# Reading a nanobody interface with a DUF4358 protein

Our starting design is a 120-residue nanobody that sits across helices and strands of its target, a DUF4358 domain-containing protein from a Clostridiales bacterium.

Target: MKTTMKKVAAIVMVSAMALAMAACKKGAKKVSVDDFKKACEEVGLTVEDLGGGDGAKEQYEAKNADGSLEVTYVVAEKSDDAKKAFELSSKGTDSLEKLGADVKKSSGKLVVTMEDKIYAAAVYSGDMFLSISASADAEAVKTAKELASKLGI

Starting binder: QVQLQESGGGLVQAGGSLRLSCAASGSTDRIKYTGWYRQAPGKEREQVAGIFRNGLALYADSVKGRFTISRDNDTVYLQMNSLKPEDTAVYYCAAFLRLIPYNGDGYLYWGQGTQVTVSS

Folding the sequences together gives this model.
Amino acid sequence: MKTTMKKVAAIVMVSAMALAMAACKKGAKKVSVDDFKKACEEVGLTVEDLGGGDGAKEQYEAKNADGSLEVTYVVAEKSDDAKKAFELSSKGTDSLEKLGADVKKSSGKLVVTMEDKIYAAAVYSGDMFLSISASADAEAVKTAKELASKLGI
Amino acid sequence: QVQLQESGGGLVQAGGSLRLSCAASGSTDRIKYTGWYRQAPGKEREQVAGIFRNGLALYADSVKGRFTISRDNDTVYLQMNSLKPEDTAVYYCAAFLRLIPYNGDGYLYWGQGTQVTVSS
């Protein structure tokens, strides 16, 4: 949530994105479920299959023991729902920028960093939505960055 | 599901202090982050502080050194010292069950707000 003009108001950004959306509808590079699962295992995370529901055909989650690292992979039932989730996440991370986080956005990709305190990324491609979030633990942040690198995001 | 109840607002003279409370109930073990926000008349809502489950606290520049956020179990506090007239606003707490949710309706919950008025 942004309360200042410096984020160019989430409303203004949404209007500009609507005009560019035909060119950016695809989003970022897609990550397959198999690549997601493999990368999670390589960094020591167990992937849980949460099944369908809540507008998703498939949902997977991986997290560490204390929840400081949390990873989600979703295949949406409706083709636009992954994009809508990304747009909601993009708005939600704007307030972290006011608290000192670095927020980088590109077509279908969002990365939020704050030293060793926060790493968050959201990516959509077609019906896929993928998020990585780590907070308040330097090892969780390090692992999140490693996982993002393995996934090419 | 999470319910949040703010308390502790009121009228205070400039230079004074107030302590706001945000009591959470329901599925509180799922809360990852709790933020304090404020909205002054005619302005957009802004986050002033937030705290992660492990106690890591973040602050907006406008309140650093004056406000302290803390957590004791399911209650998050905002200690506000050296209050100024520009701190006058309705203060809200919000609980995030995920930092980056797929579905926003089930992962972000707001309290009803508590008024803080700082007179000069």

Numbering runs sequentially along each chain, without an antibody scheme. The binder's CDR2 loop lies against target Met114, Ile118 and Ala136, CDR3 reaches from target Glu70 to Ala120 and Phe129, and framework Gln47 hydrogen-bonds to target Ser95. All structures and outcomes here are model predictions, so experiments might show something different. Each round makes its swaps in the running best binder.

## 1. Ile100Tyr

In CDR3, Ile100 rests against target Ala120, Ala121, Ala122 and Ser131. Does tyrosine make a stronger binder or a weaker one?

A much weaker one is predicted. The binder shifts, and the ring meets target Ser89 and Ser131 but leaves the alanines. It is probably too bulky for that spot.

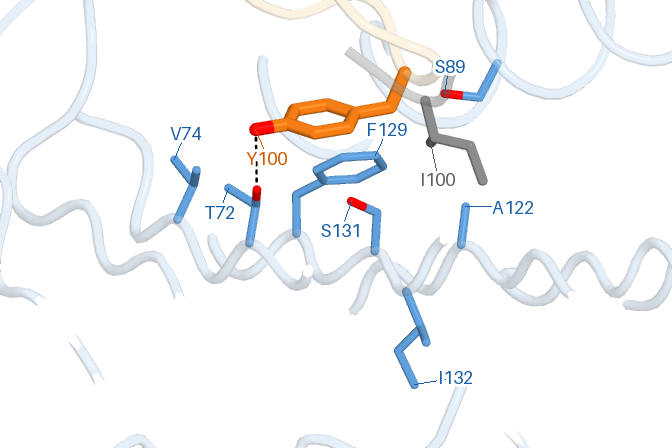
Ile100Tyr near target Ser89, Ala122 and Ser131, with the old side chain gray, the new one orange and target residues blue. Throughout, dashed lines are the polar contacts of just the one model drawn; the discussion ignores those that don't recur across predictions.

## 2. Phe52Ala

Phe52, in CDR2, covers target Ile118, Ser135 and Ala136. Which way does alanine move affinity?

Downward, in the prediction. Alanine reaches only target Ile118, and the pose changes. A methyl group apparently cannot replace the ring's broad packing surface.

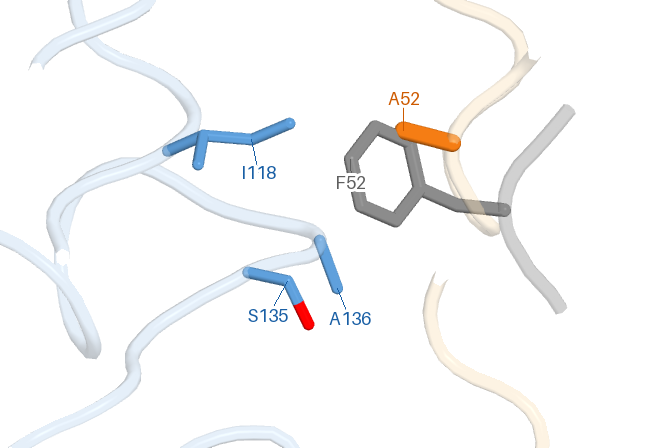
Phe52Ala beside target Ile118, Ser135 and Ala136.

## 3. Leu58Thr

CDR2's Leu58 leans on target Leu99 and Met114. Could threonine strengthen binding?

No, it is expected to weaken it. Threonine keeps the same neighbors, but a shorter side chain that branches near the backbone may fit this hydrophobic patch less snugly.

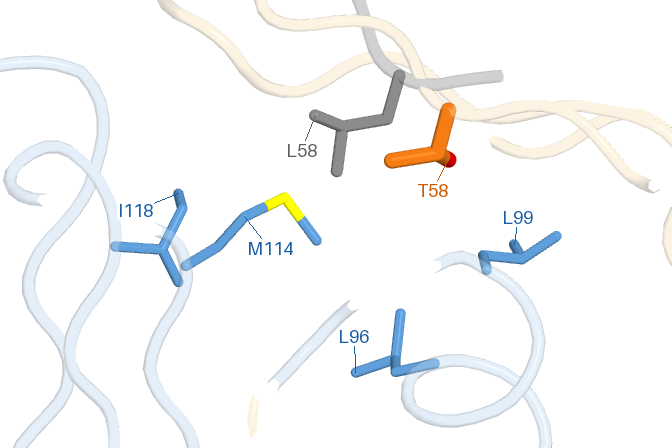
Leu58Thr beside target Leu99 and Met114.

## 4. Leu56Gly/Arg98His

Leu56 in CDR2 touches target Lys117 and Ala136. Arg98 in CDR3 forms salt bridges with target Glu61 and Glu70 and a hydrogen bond to Thr72. Gain, loss or no change from swapping both?

A predicted loss. Glycine only grazes target Met114 and Lys117, while histidine offers a hydrogen bond to target Glu70 in place of the salt bridges. Lost packing, lost charge pairing or both could be responsible.

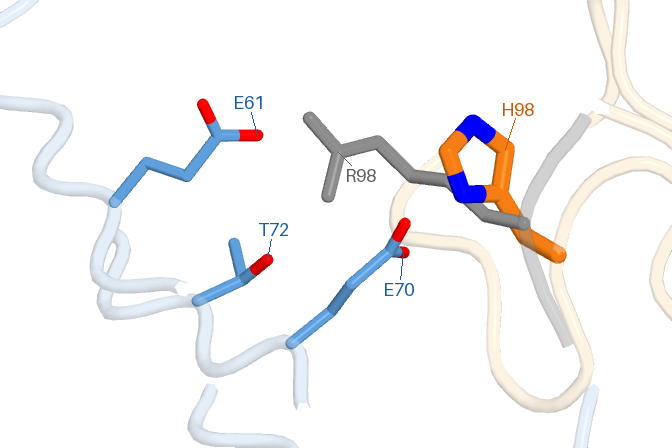
Arg98His with target Glu61, Glu70 and Thr72.

## 5. Asn54Ile/Tyr102Glu

CDR2's Asn54 touches target Ala136 and hydrogen-bonds to its backbone. CDR3's Tyr102 bonds to the backbone of target Gly55 and lies against Val74, Asp81, Ala85 and Phe129. Would ordering this variant give us a better binder?

No, a far worse one by prediction, with no reliable pose from which to read contacts. Putting glutamate among largely nonpolar neighbors may be costly, but we cannot separate that from losing the asparagine.

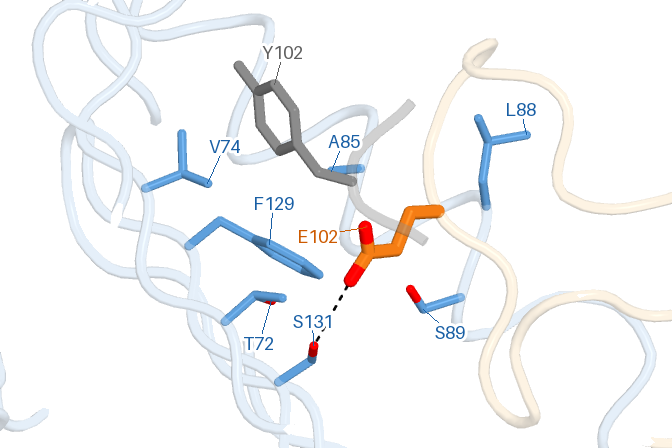
Tyr102Glu near target Val74, Ala85 and Phe129.

## 6. Leu58Phe/Tyr102Glu

The same glutamate swap now comes with phenylalanine in place of binder Leu58, which contacts target Leu99 and Met114. Would you call this a gain, a loss or neutral?

A large computed loss, again without a trustworthy pose. Suspicion falls on the shared Tyr102Glu, although it is never tested alone, and phenylalanine's own effect stays unknown.

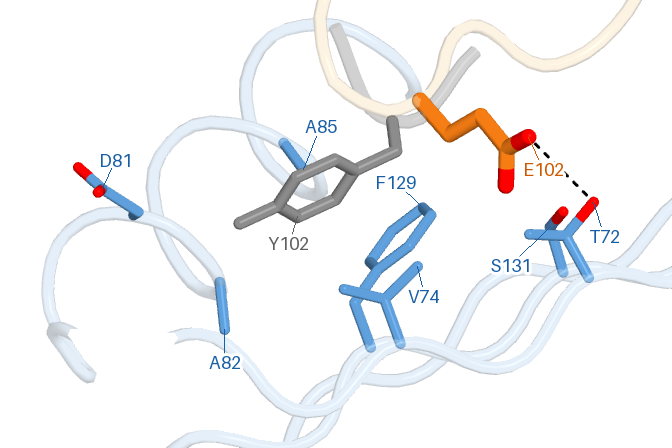
Tyr102Glu near target Val74, Asp81, Ala85 and Phe129.

## 7. Phe52Asp

Return to the binder's ring over target Ile118, Ser135 and Ala136. With aspartate there, is binding stronger or weaker than in the running best?

Far weaker, the model says, and it cannot place the binder with confidence. As with alanine, the ring's packing is presumably lost, and burying a charge beside target Ile118 could add to the cost.

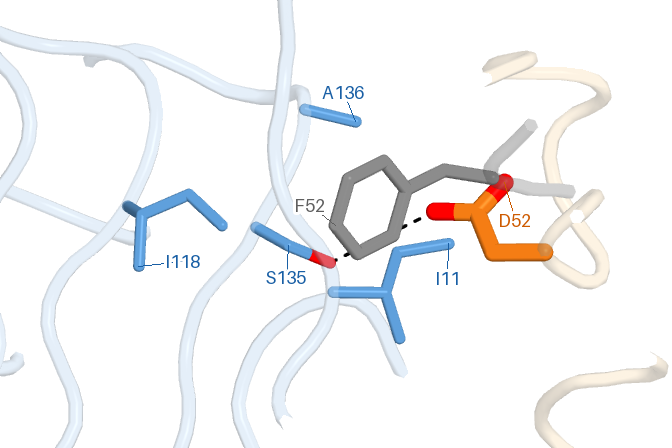
Phe52Asp with target Ile118, Ser135 and Ala136.

## 8. Asn54Lys

Binder Asn54, hydrogen-bonded to the backbone of target Ala136, now changes alone. Does lysine send affinity up or down?

Predicted affinity goes up. Lysine trades that contact for salt bridges with target Asp66 and Asp137. Its long, positive side chain seems well suited to these acidic loops. We carry Asn54Lys forward.

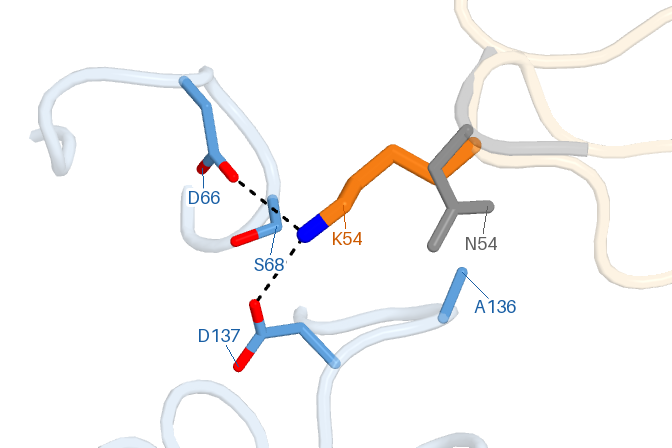
Asn54Lys with target Asp66, Ala136 and Asp137.

## 9. Gly50Ser

Gly50 in CDR2 just brushes target Leu99. Could serine boost binding?

No, modelled binding stays about level. Serine makes similarly faint contact, but the pose moves. Among the changes, binder Tyr37 gains a hydrogen bond to target Ser95 while binder Arg98 loses its salt bridges. Gains and losses may cancel, and we keep glycine.

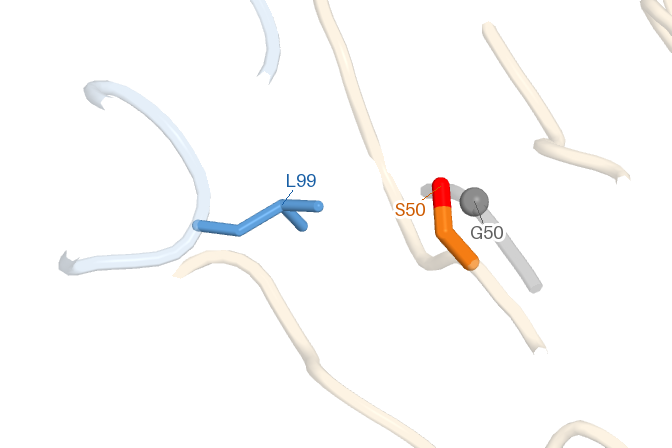
Gly50Ser beside target Leu99.

## 10. Leu99Tyr

The binder has its own Leu99, in CDR3, resting on target Ser133. Does tyrosine bring gain, loss or no change?

A large predicted loss. In a shifted pose, tyrosine lies against target Val74, Ala85 and Phe129. Meanwhile binder Lys54 loses target Asp137, and binder Ile100 leaves target Ala120 and Ala122. The ring seems to find room at the expense of established contacts.

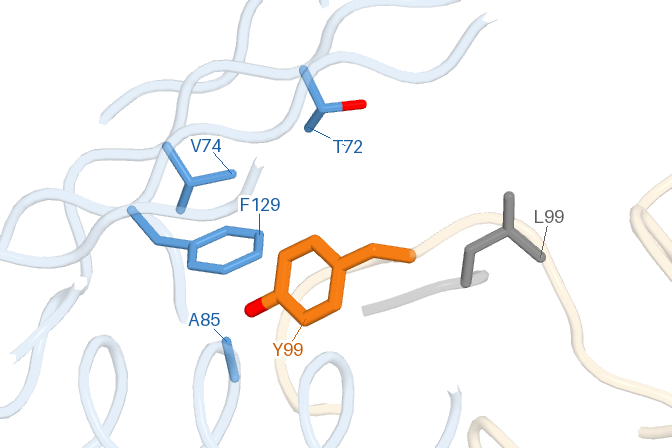
Leu99Tyr near target Val74, Ala85 and Phe129, with the old binder laid onto the new pose.

## 11. Leu99Asn

Suppose that same leucine beside target Ser133 becomes a polar asparagine. Would we have a better binder?

No, the prediction is much worse. Asparagine hydrogen-bonds to target Ser89 and the backbone of Ala85, but the binder moves, giving up salt bridges to target Asp137 and Glu61. Together with tyrosine, this suggests that leucine helps seat CDR3 despite its modest direct contact.

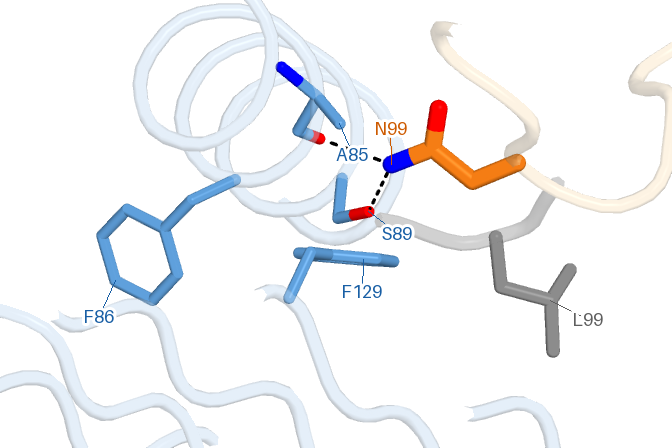
Leu99Asn near target Ala85 and Ser89, with the old binder laid onto the new pose.

## 12. Ile100Leu

Binder Ile100 currently touches target Ala120, Ala121, Ala122, Phe129 and Ser131. How would you rate its isomer leucine: gain, loss or neutral?

A computed gain. Leucine keeps target Ala120, Ala121 and Ser131, and exchanges Ala122 and Phe129 for Ser89. Different branching plausibly improves the fit without tyrosine's bulk. Ile100Leu joins Asn54Lys in the running best.

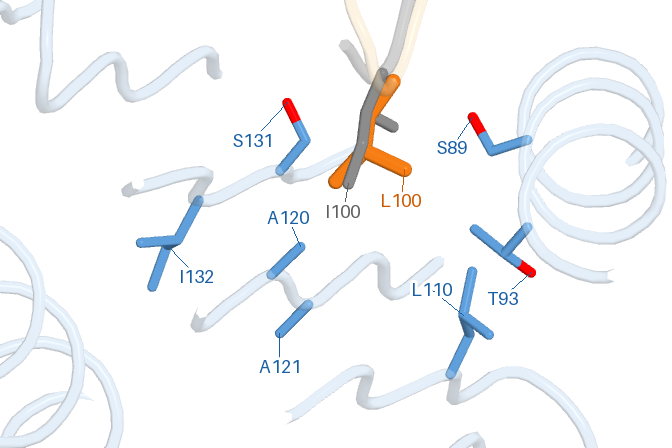
Ile100Leu among target Ser89, Ala120, Ala121 and Ser131.

## 13. Arg98Leu/Leu99Glu

Binder Arg98 pairs with target Glu61 and Glu70 and bonds to Thr72, while binder Leu99 now only skims target Ser133. Is the double swap a stronger binder or a weaker one?

Much weaker, as modelled. The new leucine grazes target Thr72 and Ser131, glutamate finds no lasting partner, and the shifted binder loses its Lys54 salt bridges. Making the loop more negative near an acidic surface probably hurts, though neither swap can be singled out.

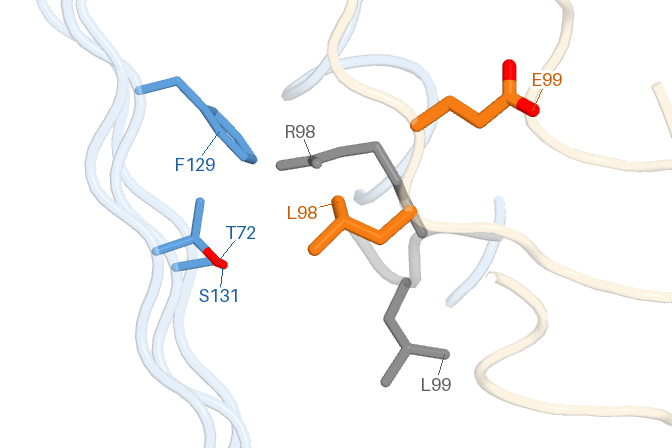
Arg98Leu/Leu99Glu near target Thr72, Phe129 and Ser131, with the old binder laid onto the new pose.

## 14. Lys54Gly

Binder Lys54 bridges target Asp66 and Asp137. Where does affinity go with glycine?

Sharply downward, by prediction. Glycine scarcely reaches target Ala136, and the salt bridges vanish. New hydrogen bonds between binder Pro101 and target Ser89 apparently cannot compensate.

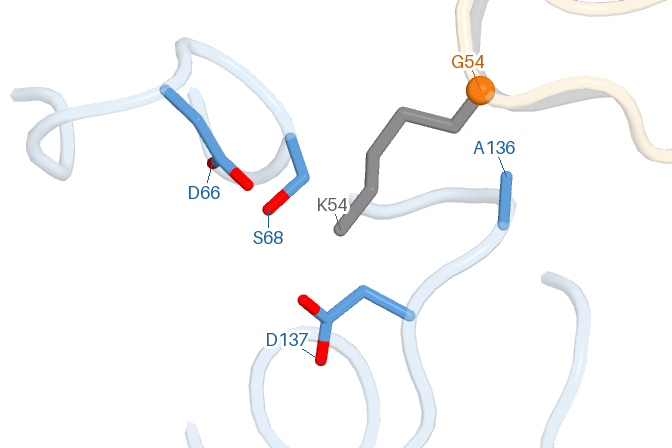
Lys54Gly with target Asp66, Ala136 and Asp137.

## 15. Lys54Thr

Now put threonine in place of the lysine that pairs with target Asp66 and Asp137. Could that improve binding?

No, expected binding falls steeply. Threonine settles against target Ala136 in an altered pose, without reaching the aspartates. Asparagine, glycine and threonine all trail lysine, which points to charge and reach as the useful properties.

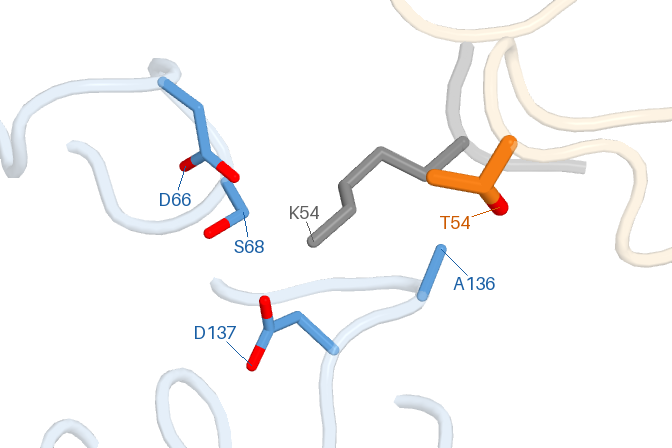
Lys54Thr with target Asp66, Ala136 and Asp137.

## 16. Phe96His/Asn103Arg

In CDR3, Phe96 has no consistent target contact, and Asn103 lightly touches target Asp54 and Leu88. Gain, loss or no change?

A predicted gain. Arginine forms a salt bridge with target Asp54, and histidine brushes target Ser95. Elsewhere, binder Tyr33, Tyr37 and Glu46 engage target Leu96, Ser95 and Lys98 respectively, while some CDR2 packing and the bridge to target Glu61 disappear. The arginine's charge pairing is a tempting explanation, but either swap could contribute. We carry both forward.

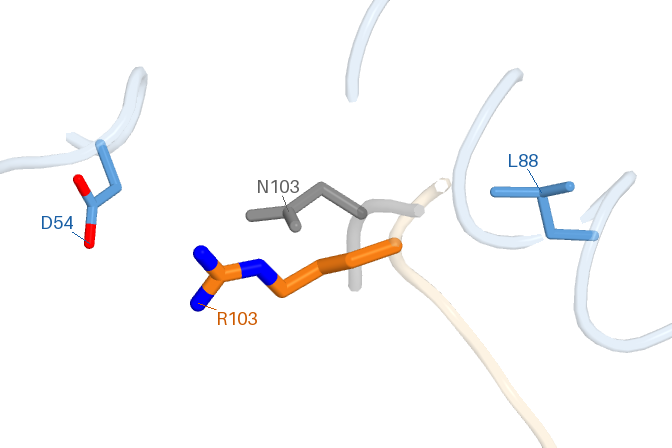
Asn103Arg beside target Asp54 and Leu88.

## 17. Leu58Val

Binder Leu58 still lies against target Leu99 and Met114. Would valine give us a better binder than we have now?

No, a worse one is predicted, so leucine stays. Valine keeps those neighbors, but binder Gln47 loses its hydrogen bond to target Ser95, and binder Phe52 leaves target Leu99. Since valine and threonine both fall short, leucine's length and shape probably matter beyond hydrophobicity alone.

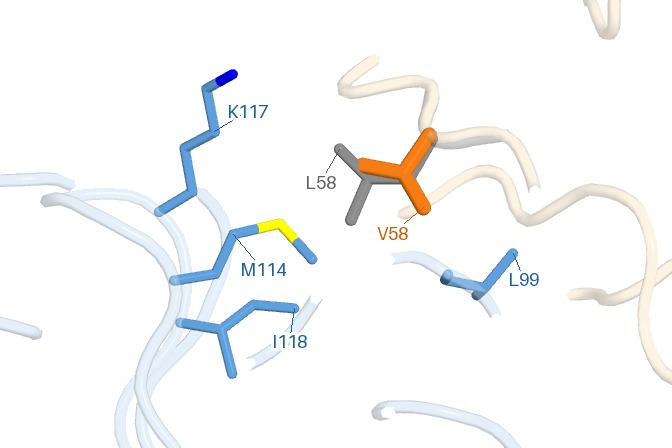
Leu58Val beside target Leu99 and Met114.

## What this target wants

The best design carries Asn54Lys/Phe96His/Ile100Leu/Asn103Arg. It is predicted to bind far better than the start, with a confidently modelled interface.

Final binder: QVQLQESGGGLVQAGGSLRLSCAASGSTDRIKYTGWYRQAPGKEREQVAGIFRKGLALYADSVKGRFTISRDNDTVYLQMNSLKPEDTAVYYCAAHLRLLPYRGDGYLYWGQGTQVTVSS

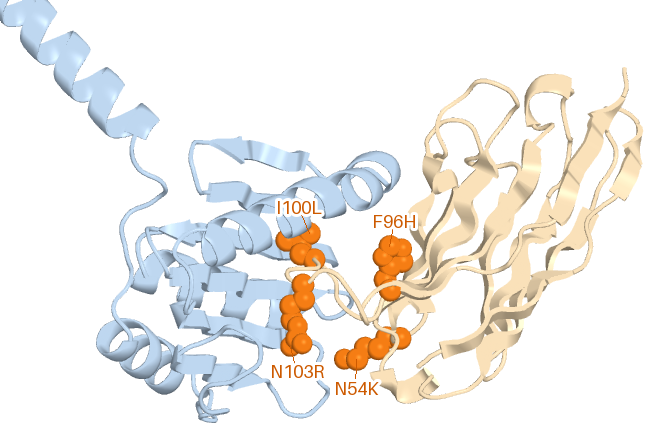
The final complex, with the target pale blue, the binder pale orange and side chains that differ from the start as orange spheres.

The predictions favor long, positive side chains facing the target's acidic loops. The clearest case is binder Lys54 at target Asp66 and Asp137. Binder Arg103 at target Asp54 fits the theme, though it is supported only in company with His96. Binder Arg98 is less certain: both variants that remove it carry another swap, and it is not among the final design's main contacts.

They also favor nonpolar side chains of the proper shape. Binder Phe52 covers target Leu96, Leu99 and Ile118, and binder Leu58 meets target Leu99 and Met114. In the final CDR3, Leu99 lies on target Leu96, Ser133 and Ser135, Leu100 on target Thr93 and Ala120, and Tyr102 on target Thr72, Ala85 and Phe129.

On the binder, the predictions discourage shortening the side chains at 52 or 58, removing the charge at 54, placing tyrosine at 99 or 100, and placing asparagine at 99. Acidic swaps also fare poorly, alone at 52 and in combinations at 99 and 102.